Designing an antibody against ribosomal protein eL22

How does an antibody grip a patch where charged and oily groups lie side by side? This site on eL22, a large ribosomal subunit protein from diatoms, mixes acidic and amide side chains with hydrophobic ones and stretches of loop backbone. Covering oily surface is generally rewarded, but a polar group that loses its water needs a new partner.

The target sequence is: MVKGKKSIVKFVIDCTQPVDDKVLDVAQFEKYLHDRLKIGGKTGQLATSGVVLSRDRTKLTVASPAELGFSKRQLKYLSKRYLKKQQLKNYMRVVAASKNSYEMRYYAISGGDGDDEE

The starting antibody Fv is: VH: EVQLQQSGPELEKPGASVKISCKASGYTSSRSVMNWVKQSNGKSLEWIGNILIGNGSTSYNQKFKGRATLTVDKSSSTAYMQLKSLTSEDSAVYYCARRKSLFAPAEYWGQGTTLTVSS VL: DIQMTQSPASLSASVGETVTITCRASKNISFFVAWYQQKQGKSPQLLVYNANILGEGVPSRFSGSGSGTQFSLKINSLQPEDFGSYYCQHTAGTLLTFGGGTKLEIK

Co-folded model of the target and the binder:
Amino acid sequence: MVKGKKSIVKFVIDCTQPVDDKVLDVAQFEKYLHDRLKIGGKTGQLATSGVVLSRDRTKLTVASPAELGFSKRQLKYLSKRYLKKQQLKNYMRVVAASKNSYEMRYYAISGGDGDDEE
Amino acid sequence: EVQLQQSGPELEKPGASVKISCKASGYTSSRSVMNWVKQSNGKSLEWIGNILIGNGSTSYNQKFKGRATLTVDKSSSTAYMQLKSLTSEDSAVYYCARRKSLFAPAEYWGQGTTLTVSS
Amino acid sequence: DIQMTQSPASLSASVGETVTITCRASKNISFFVAWYQQKQGKSPQLLVYNANILGEGVPSRFSGSGSGTQFSLKINSLQPEDFGSYYCQHTAGTLLTFGGGTKLEIK
Repeated sequence: MVKGKKSIVKFVIDCTQPVDDKVLDVAQFEKYLHDRLKIGGKTGQLATSGVVLSRDRTKLTVASPAELGFSKRQLKYLSKRYLKKQQLKNYMRVVAASKNSYEMRYYAISGGDGDDEE
Repeated sequence: EVQLQQSGPELEKPGASVKISCKASGYTSSRSVMNWVKQSNGKSLEWIGNILIGNGSTSYNQKFKGRATLTVDKSSSTAYMQLKSLTSEDSAVYYCARRKSLFAPAEYWGQGTTLTVSS
Repeated sequence: DIQMTQSPASLSASVGETVTITCRASKNISFFVAWYQQKQGKSPQLLVYNANILGEGVPSRFSGSGSGTQFSLKINSLQPEDFGSYYCQHTAGTLLTFGGGTKLEIK
């Protein structure tokens, strides 16, 4: 990218598994994030901060100016809260899939010797 | 479409072990889960355990933990359930049933394997 | 562990009647309930999943409802092929349980 404060960082939440199983409504989750994501400690600031939340079928993307310092950690926090709200907390978790992405995964079937601890 | 073919009837003595196979034909994904279910007296269905096809992870009903062992051979698309220390109360029909994921229902069922345990 | 209490254990009805079978979970399981039909001598077959979604090829006279701890399967206008046994099941996660079953017999 050109040097400066114009570069864009993208963060992804992959909801494919629960959406394909019809246990999570990705449009409702997108709205939940839209209403609750904070910029500068305040909600409702996505558009004015140049932050775009979008959806591609079963994946949600947050595109943010790099200089804004958007918190990937906030995405995990809100995603876990959404799972709790939907009574899914006991059935699935939010895991880091890469540097800039999370994935919603079901808890593994027991039988591993603690290999699936977060 | 997935079809599940189970091994044939078993006759065993108390104290023995048995291993029942369940071969899947058709598409199988790494996210699929094979369930094993016991049906006693043609009435109650009792879940024995699950195995995740992709990595072999297992979960067991507490009643069967320590006696049942679930395995999968991915190269032959065959799942197995071994039950040891048999008693007459293990006489039942045993089903394999496939789920496409941990939260999906059992959409495909094997034909059942009758186990008779008698002295 | 989650107990699934299914009622009634048996039910007699005539062709054309409407019947309802219920299932109660010992704790909140959201909508993670499936219903199966088993005809004598056959394997169980899926009817309903996620409390209210019909399985492939299942006639629209079947319907499921409920959430939390209370669930129902309704069969409108019974047909001769509907007689048999019905089971609810908790379907979420690593521990699964079946209800005790309901045998639906012709009156």

Residues are numbered sequentially along each chain, not by an antibody numbering scheme. All structures and binding outcomes here are computer predictions, not measurements. Each design is built on the best one so far, the current lead, and compared with it.

Heavy-chain F103, in CDR-H3, rests against target Y91 and Y106. Does F103Y favour predicted binding or disfavour it? It favours it, and this design becomes the current lead. The tyrosine keeps both aromatic neighbours and adds a hydrogen bond to the backbone of target Y107. The pose shifts, costing heavy-chain R31 its salt bridge with target D21 and heavy-chain L102 its contact with target I109. The new hydroxyl probably repays those losses by anchoring the ring to the backbone.

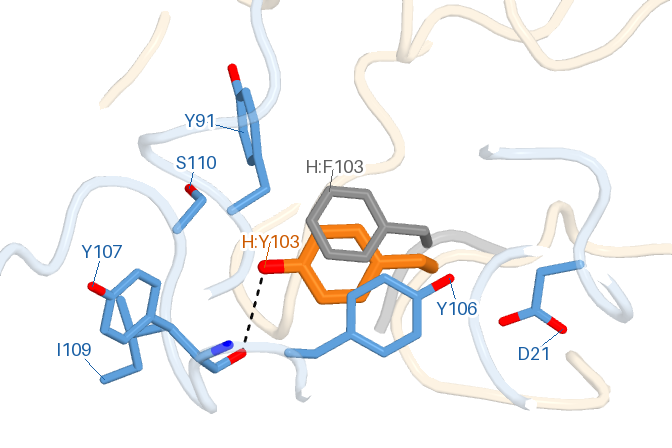
Heavy-chain F103Y near target Y91, Y106 and Y107, with the old side chain gray, the new one orange and target residues blue. Only one of the repeated predictions is pictured each time, with dashes for its possible hydrogen bonds; some don't hold up in repeat predictions, and the text doesn't count them.

Heavy-chain Y103 now touches target Y91 and Y106 and bonds to the Y107 backbone. I'm curious: is Y103K predicted to hold the target more firmly than the current lead does? No, far less firmly. The model finds no reliable pose, so there are no new contacts to read. Lysine can donate hydrogen bonds, but it likely makes a poor replacement for a flat ring among aromatic neighbours.

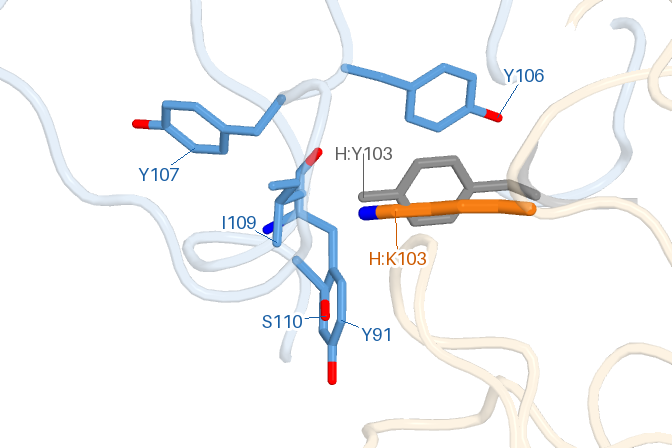
Heavy-chain Y103K, laid onto the earlier pose, near target Y91, Y106 and Y107.

Heavy-chain K100 grazes target D20 and D21, light-chain F31 lies against target V23 and L88, and light-chain I53 meets target K22. If we swap in heavy-chain K100R + light-chain F31D + light-chain I53Y, does the modelled grip change? Yes, it weakens greatly, and the placement becomes uncertain. A carboxylate beside valine and leucine is a plausible culprit, though the three substitutions cannot be judged separately.

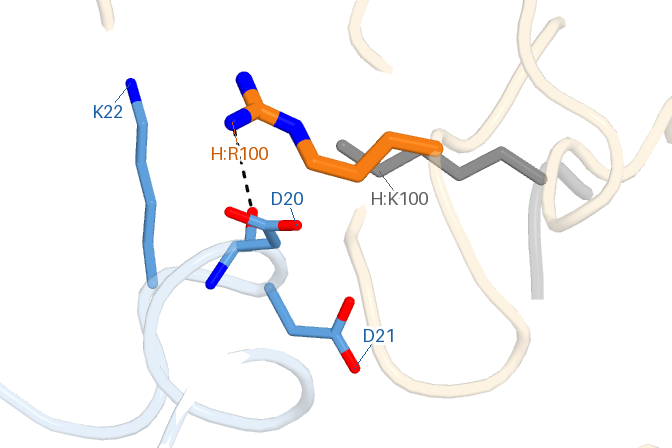
Heavy-chain K100R near target D20, D21 and K22.

Heavy-chain S30 has no lasting contact, heavy-chain Y103 sits against target Y91 and Y106 and bonds to Y107, and light-chain S30 bonds to the target Q87 backbone while touching Y91. Does heavy-chain S30T + heavy-chain Y103L + light-chain S30F help or hurt predicted binding? It hurts badly, leaving no trustworthy pose. Leucine and phenylalanine both remove hydroxyls from hydrogen-bonding positions, and leucine also gives up the ring. Either loss could contribute.

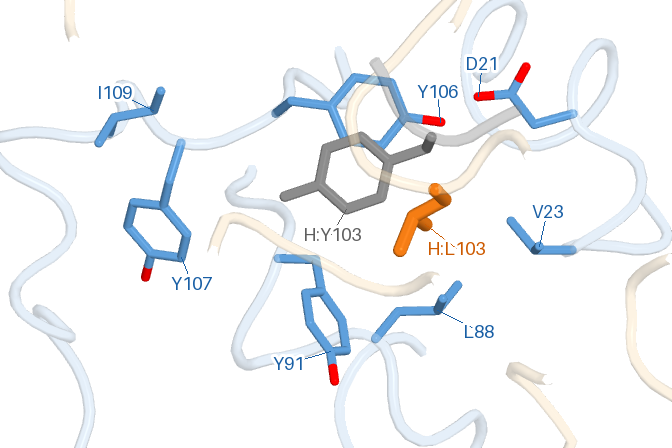
Heavy-chain Y103L near target Y91, Y106 and Y107.

Light-chain F31, in CDR-L1, covers target V23 and L88. Would you expect F31G to bind more firmly than the current lead? The prediction is much weaker binding, with no settled pose. Glycine takes away the cover for these hydrophobic residues and may also loosen the loop. Because this substitution comes alone, it suggests that the phenylalanine is doing real work.

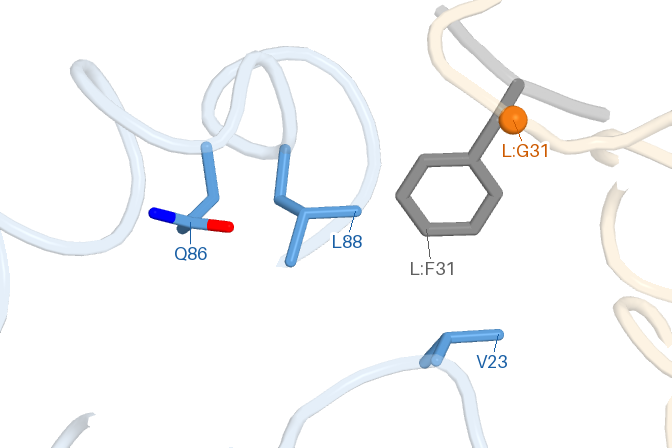
Light-chain F31G near target V23, Q86 and L88.

Heavy-chain Y103 still contacts target Y91, Y106 and the Y107 backbone. With Y103E swapped in, does the modelled antibody hold on any differently? Yes, its hold is far poorer, and no dependable pose emerges. Negative charge fares as badly as positive charge did, so the likely problem is trading an aromatic ring for a flexible chain that prefers water.

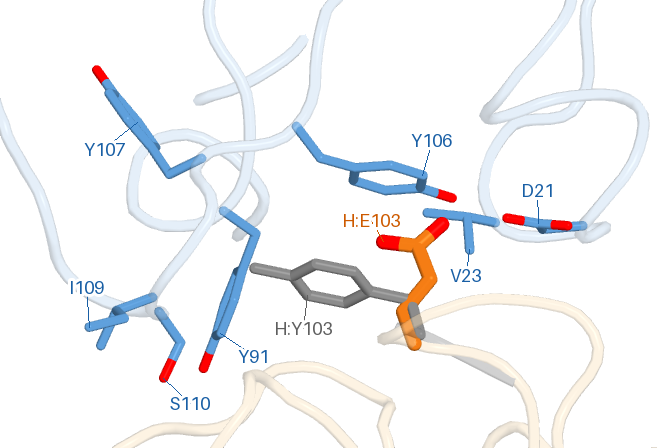
Heavy-chain Y103E, laid onto the earlier pose, near target Y91, Y106 and Y107.

Heavy-chain S101, in CDR-H3, makes a hydrogen bond to target D21. Is S101Y favourable or unfavourable for predicted binding? It is strongly unfavourable, and the model cannot place the antibody with confidence. Both residues carry a hydroxyl, but tyrosine holds it much farther out. It probably overshoots the aspartate and crowds a space that suits serine.

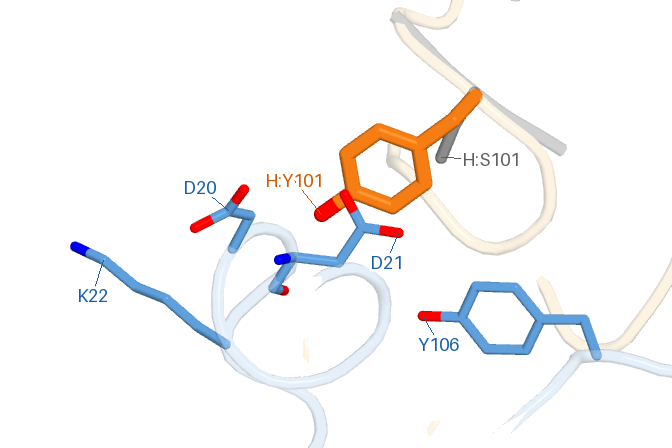
Heavy-chain S101Y, laid onto the earlier pose, near target D20, D21 and K22.

Heavy-chain R31 only brushes target Q17, heavy-chain N55 has no consistent partner, and light-chain S30 bonds to the target Q87 backbone and touches Y91. Does heavy-chain R31Y + heavy-chain N55D + light-chain S30H leave the target more firmly bound in the model? Yes, far more firmly, and all three substitutions pass into the current lead.

Heavy-chain Y31 settles against target Q17, while heavy-chain D55 remains without a steady contact. Light-chain H30 bonds to the backbone of target Q86, lies against Q87 and Y91, and uses its own backbone to bond to Y91. Its neighbour, light-chain F31, lets go of target L88. The two new rings may fill out the edges of the interface, with histidine offering both surface and hydrogen bonding, but the credit belongs to the group.

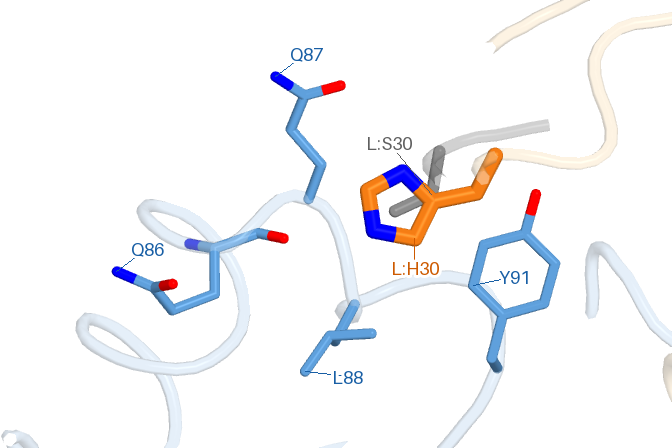
Light-chain S30H near target Q86, Q87, L88 and Y91.

Light-chain H90, in CDR-L3, makes no regular contact with the target. If we swap in H90F, is the predicted hold any different? Yes, it is much weaker, with no convincing pose. Target contacts do not explain this. The histidine may support the shape of its loop or the packing between the antibody's chains.

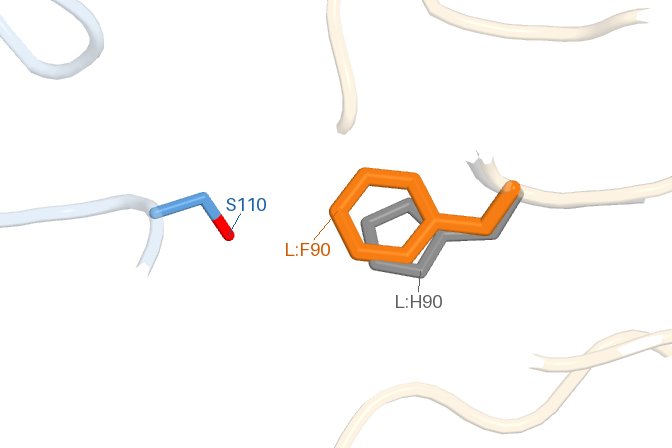
Light-chain H90F, laid onto the earlier pose, with target S110.

Heavy-chain A104 skims target D21, light-chain F31 touches target V23, and light-chain T94 rests on target A108, bonding to its backbone through both side chain and backbone. Does heavy-chain A104H + light-chain F31T + light-chain T94L favour computed binding or disfavour it? It disfavours it, although a pose survives.

Heavy-chain H104 presses against target D21, but light-chain T31 has no steady contact. Light-chain L94 keeps the packing and backbone bond with target A108 while losing the side-chain bond. Elsewhere, light-chain H30 reaches target L88, and light-chain N50 loses its bond to the target D21 backbone. Uncovering target V23 would fit the earlier setbacks with aspartate and glycine at light-chain 31, though the other substitutions may share the cost.

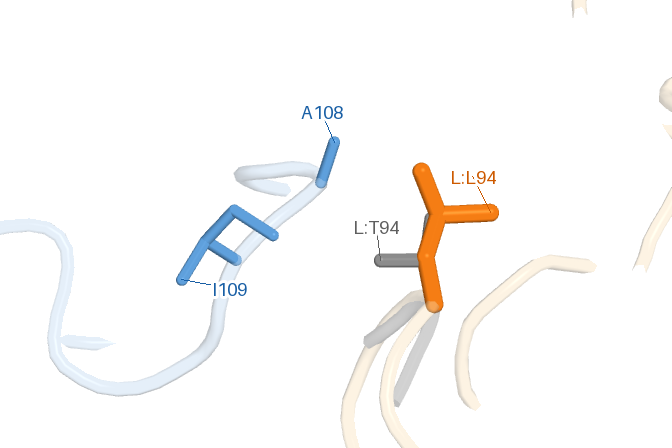
Light-chain T94L near target A108 and I109.

In the current lead, heavy-chain Y103 lies against target Y91 and Y106 and bonds to the backbones of Y91 and Y107. Is the target predicted to be held more firmly with Y103P? No, far less firmly, and no clear pose remains. Proline has neither the reach nor the hydroxyl of tyrosine, and it may also distort CDR-H3.

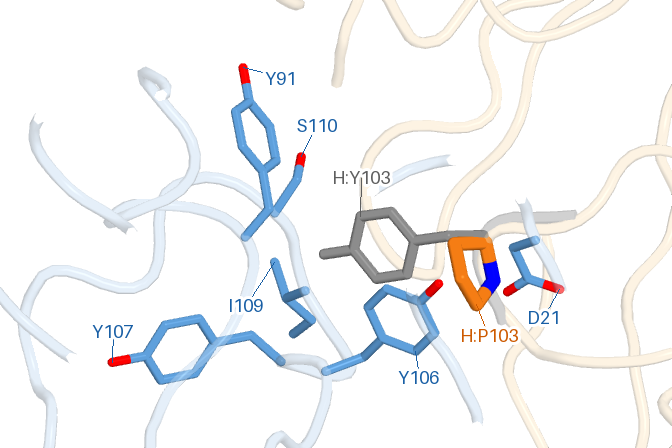
Heavy-chain Y103P, laid onto the earlier pose, near target Y91, Y106 and Y107.

Heavy-chain Y31 leans on target Q17, heavy-chain Y103 engages target Y91, Y106 and Y107, and light-chain I53 touches target K22. What happens to the modelled grip if we swap in heavy-chain Y31L + heavy-chain Y103I + light-chain I53R? It falls away sharply, and the pose is unresolved. Two aromatic rings disappear, and arginine brings positive charge toward a lysine. Any of these could matter, although every non-aromatic residue tried at heavy-chain 103 has accompanied a large predicted loss.

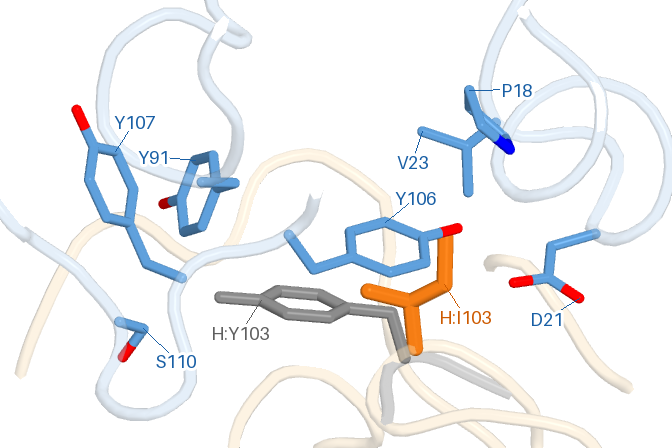
Heavy-chain Y103I near target Y91, Y106 and Y107.

Light-chain T94 packs against target A108 and forms hydrogen bonds with its backbone. Does T94V work for or against predicted binding? It works for it, and the design becomes the current lead. Valine stays against target A108, but the hydrogen bonds are gone, so the contacts alone do not explain the gain. Valine has nearly the shape of threonine, and may fit the same space without the cost of stripping water from a hydroxyl.

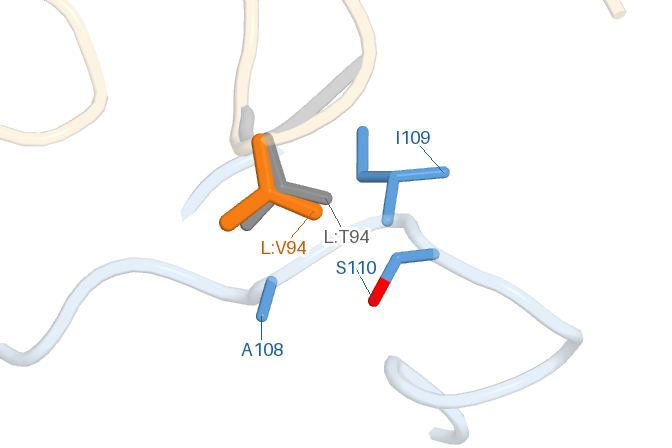
Light-chain T94V near target A108, I109 and S110.

Heavy-chain L102 has no stable contact, light-chain H30 bonds to the target Q86 backbone and touches Q87 and Y91, and light-chain V94 meets target A108. I wonder whether heavy-chain L102Q + light-chain H30F + light-chain V94L is expected to bind more firmly than the current lead? No, much less firmly, with no credible pose. Phenylalanine cannot make the side-chain hydrogen bond of histidine, and leucine may fit less well than valine. Both appeared at these positions in earlier unfavourable combinations, but neither has been tested alone.

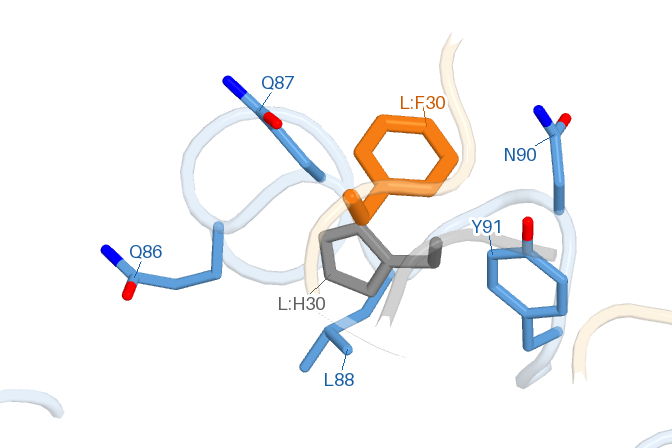
Light-chain H30F near target Q86, Q87 and Y91.

The best design overall carries heavy-chain R31Y + N55D + F103Y and light-chain S30H + T94V. It has a confidently modelled interface and is predicted to bind far better than the starting antibody.

Its sequence is: VH: EVQLQQSGPELEKPGASVKISCKASGYTSSYSVMNWVKQSNGKSLEWIGNILIGDGSTSYNQKFKGRATLTVDKSSSTAYMQLKSLTSEDSAVYYCARRKSLYAPAEYWGQGTTLTVSS VL: DIQMTQSPASLSASVGETVTITCRASKNIHFFVAWYQQKQGKSPQLLVYNANILGEGVPSRFSGSGSGTQFSLKINSLQPEDFGSYYCQHTAGVLLTFGGGTKLEIK

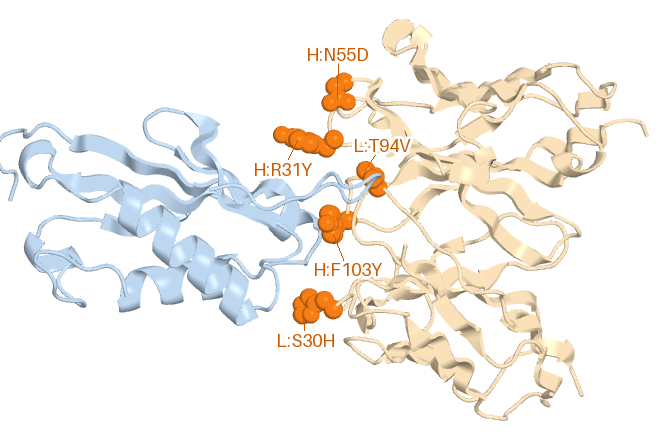
The final complex, with the target pale blue, the antibody pale orange and the side chains that differ from the start shown as orange spheres.

So what does this target want? The predictions favour an aromatic ring at heavy-chain 103, preferably tyrosine, which can lie against target Y91 and Y106 while bonding to nearby backbone. They favour phenylalanine at light-chain 31 over target V23, a small serine at heavy-chain 101 for target D21, and a compact valine at light-chain 94 against target A108. Light-chain H30 beside target Q86 and Q87 and heavy-chain Y31 on target Q17 are favoured as part of a set with heavy-chain D55.

The modelled interface also rests on light-chain F32 against target V23, L88 and Y91, light-chain A92 against target Y91, and heavy-chain K100 with light-chain N50 and I53 along target D20 to K22. None of these was varied alone.

The predictions argue against charge or proline at heavy-chain 103, a bulky ring at heavy-chain 101, and stripping the side chain from light-chain 31. They also favour keeping light-chain H90, which appears to matter even without a steady contact to the target.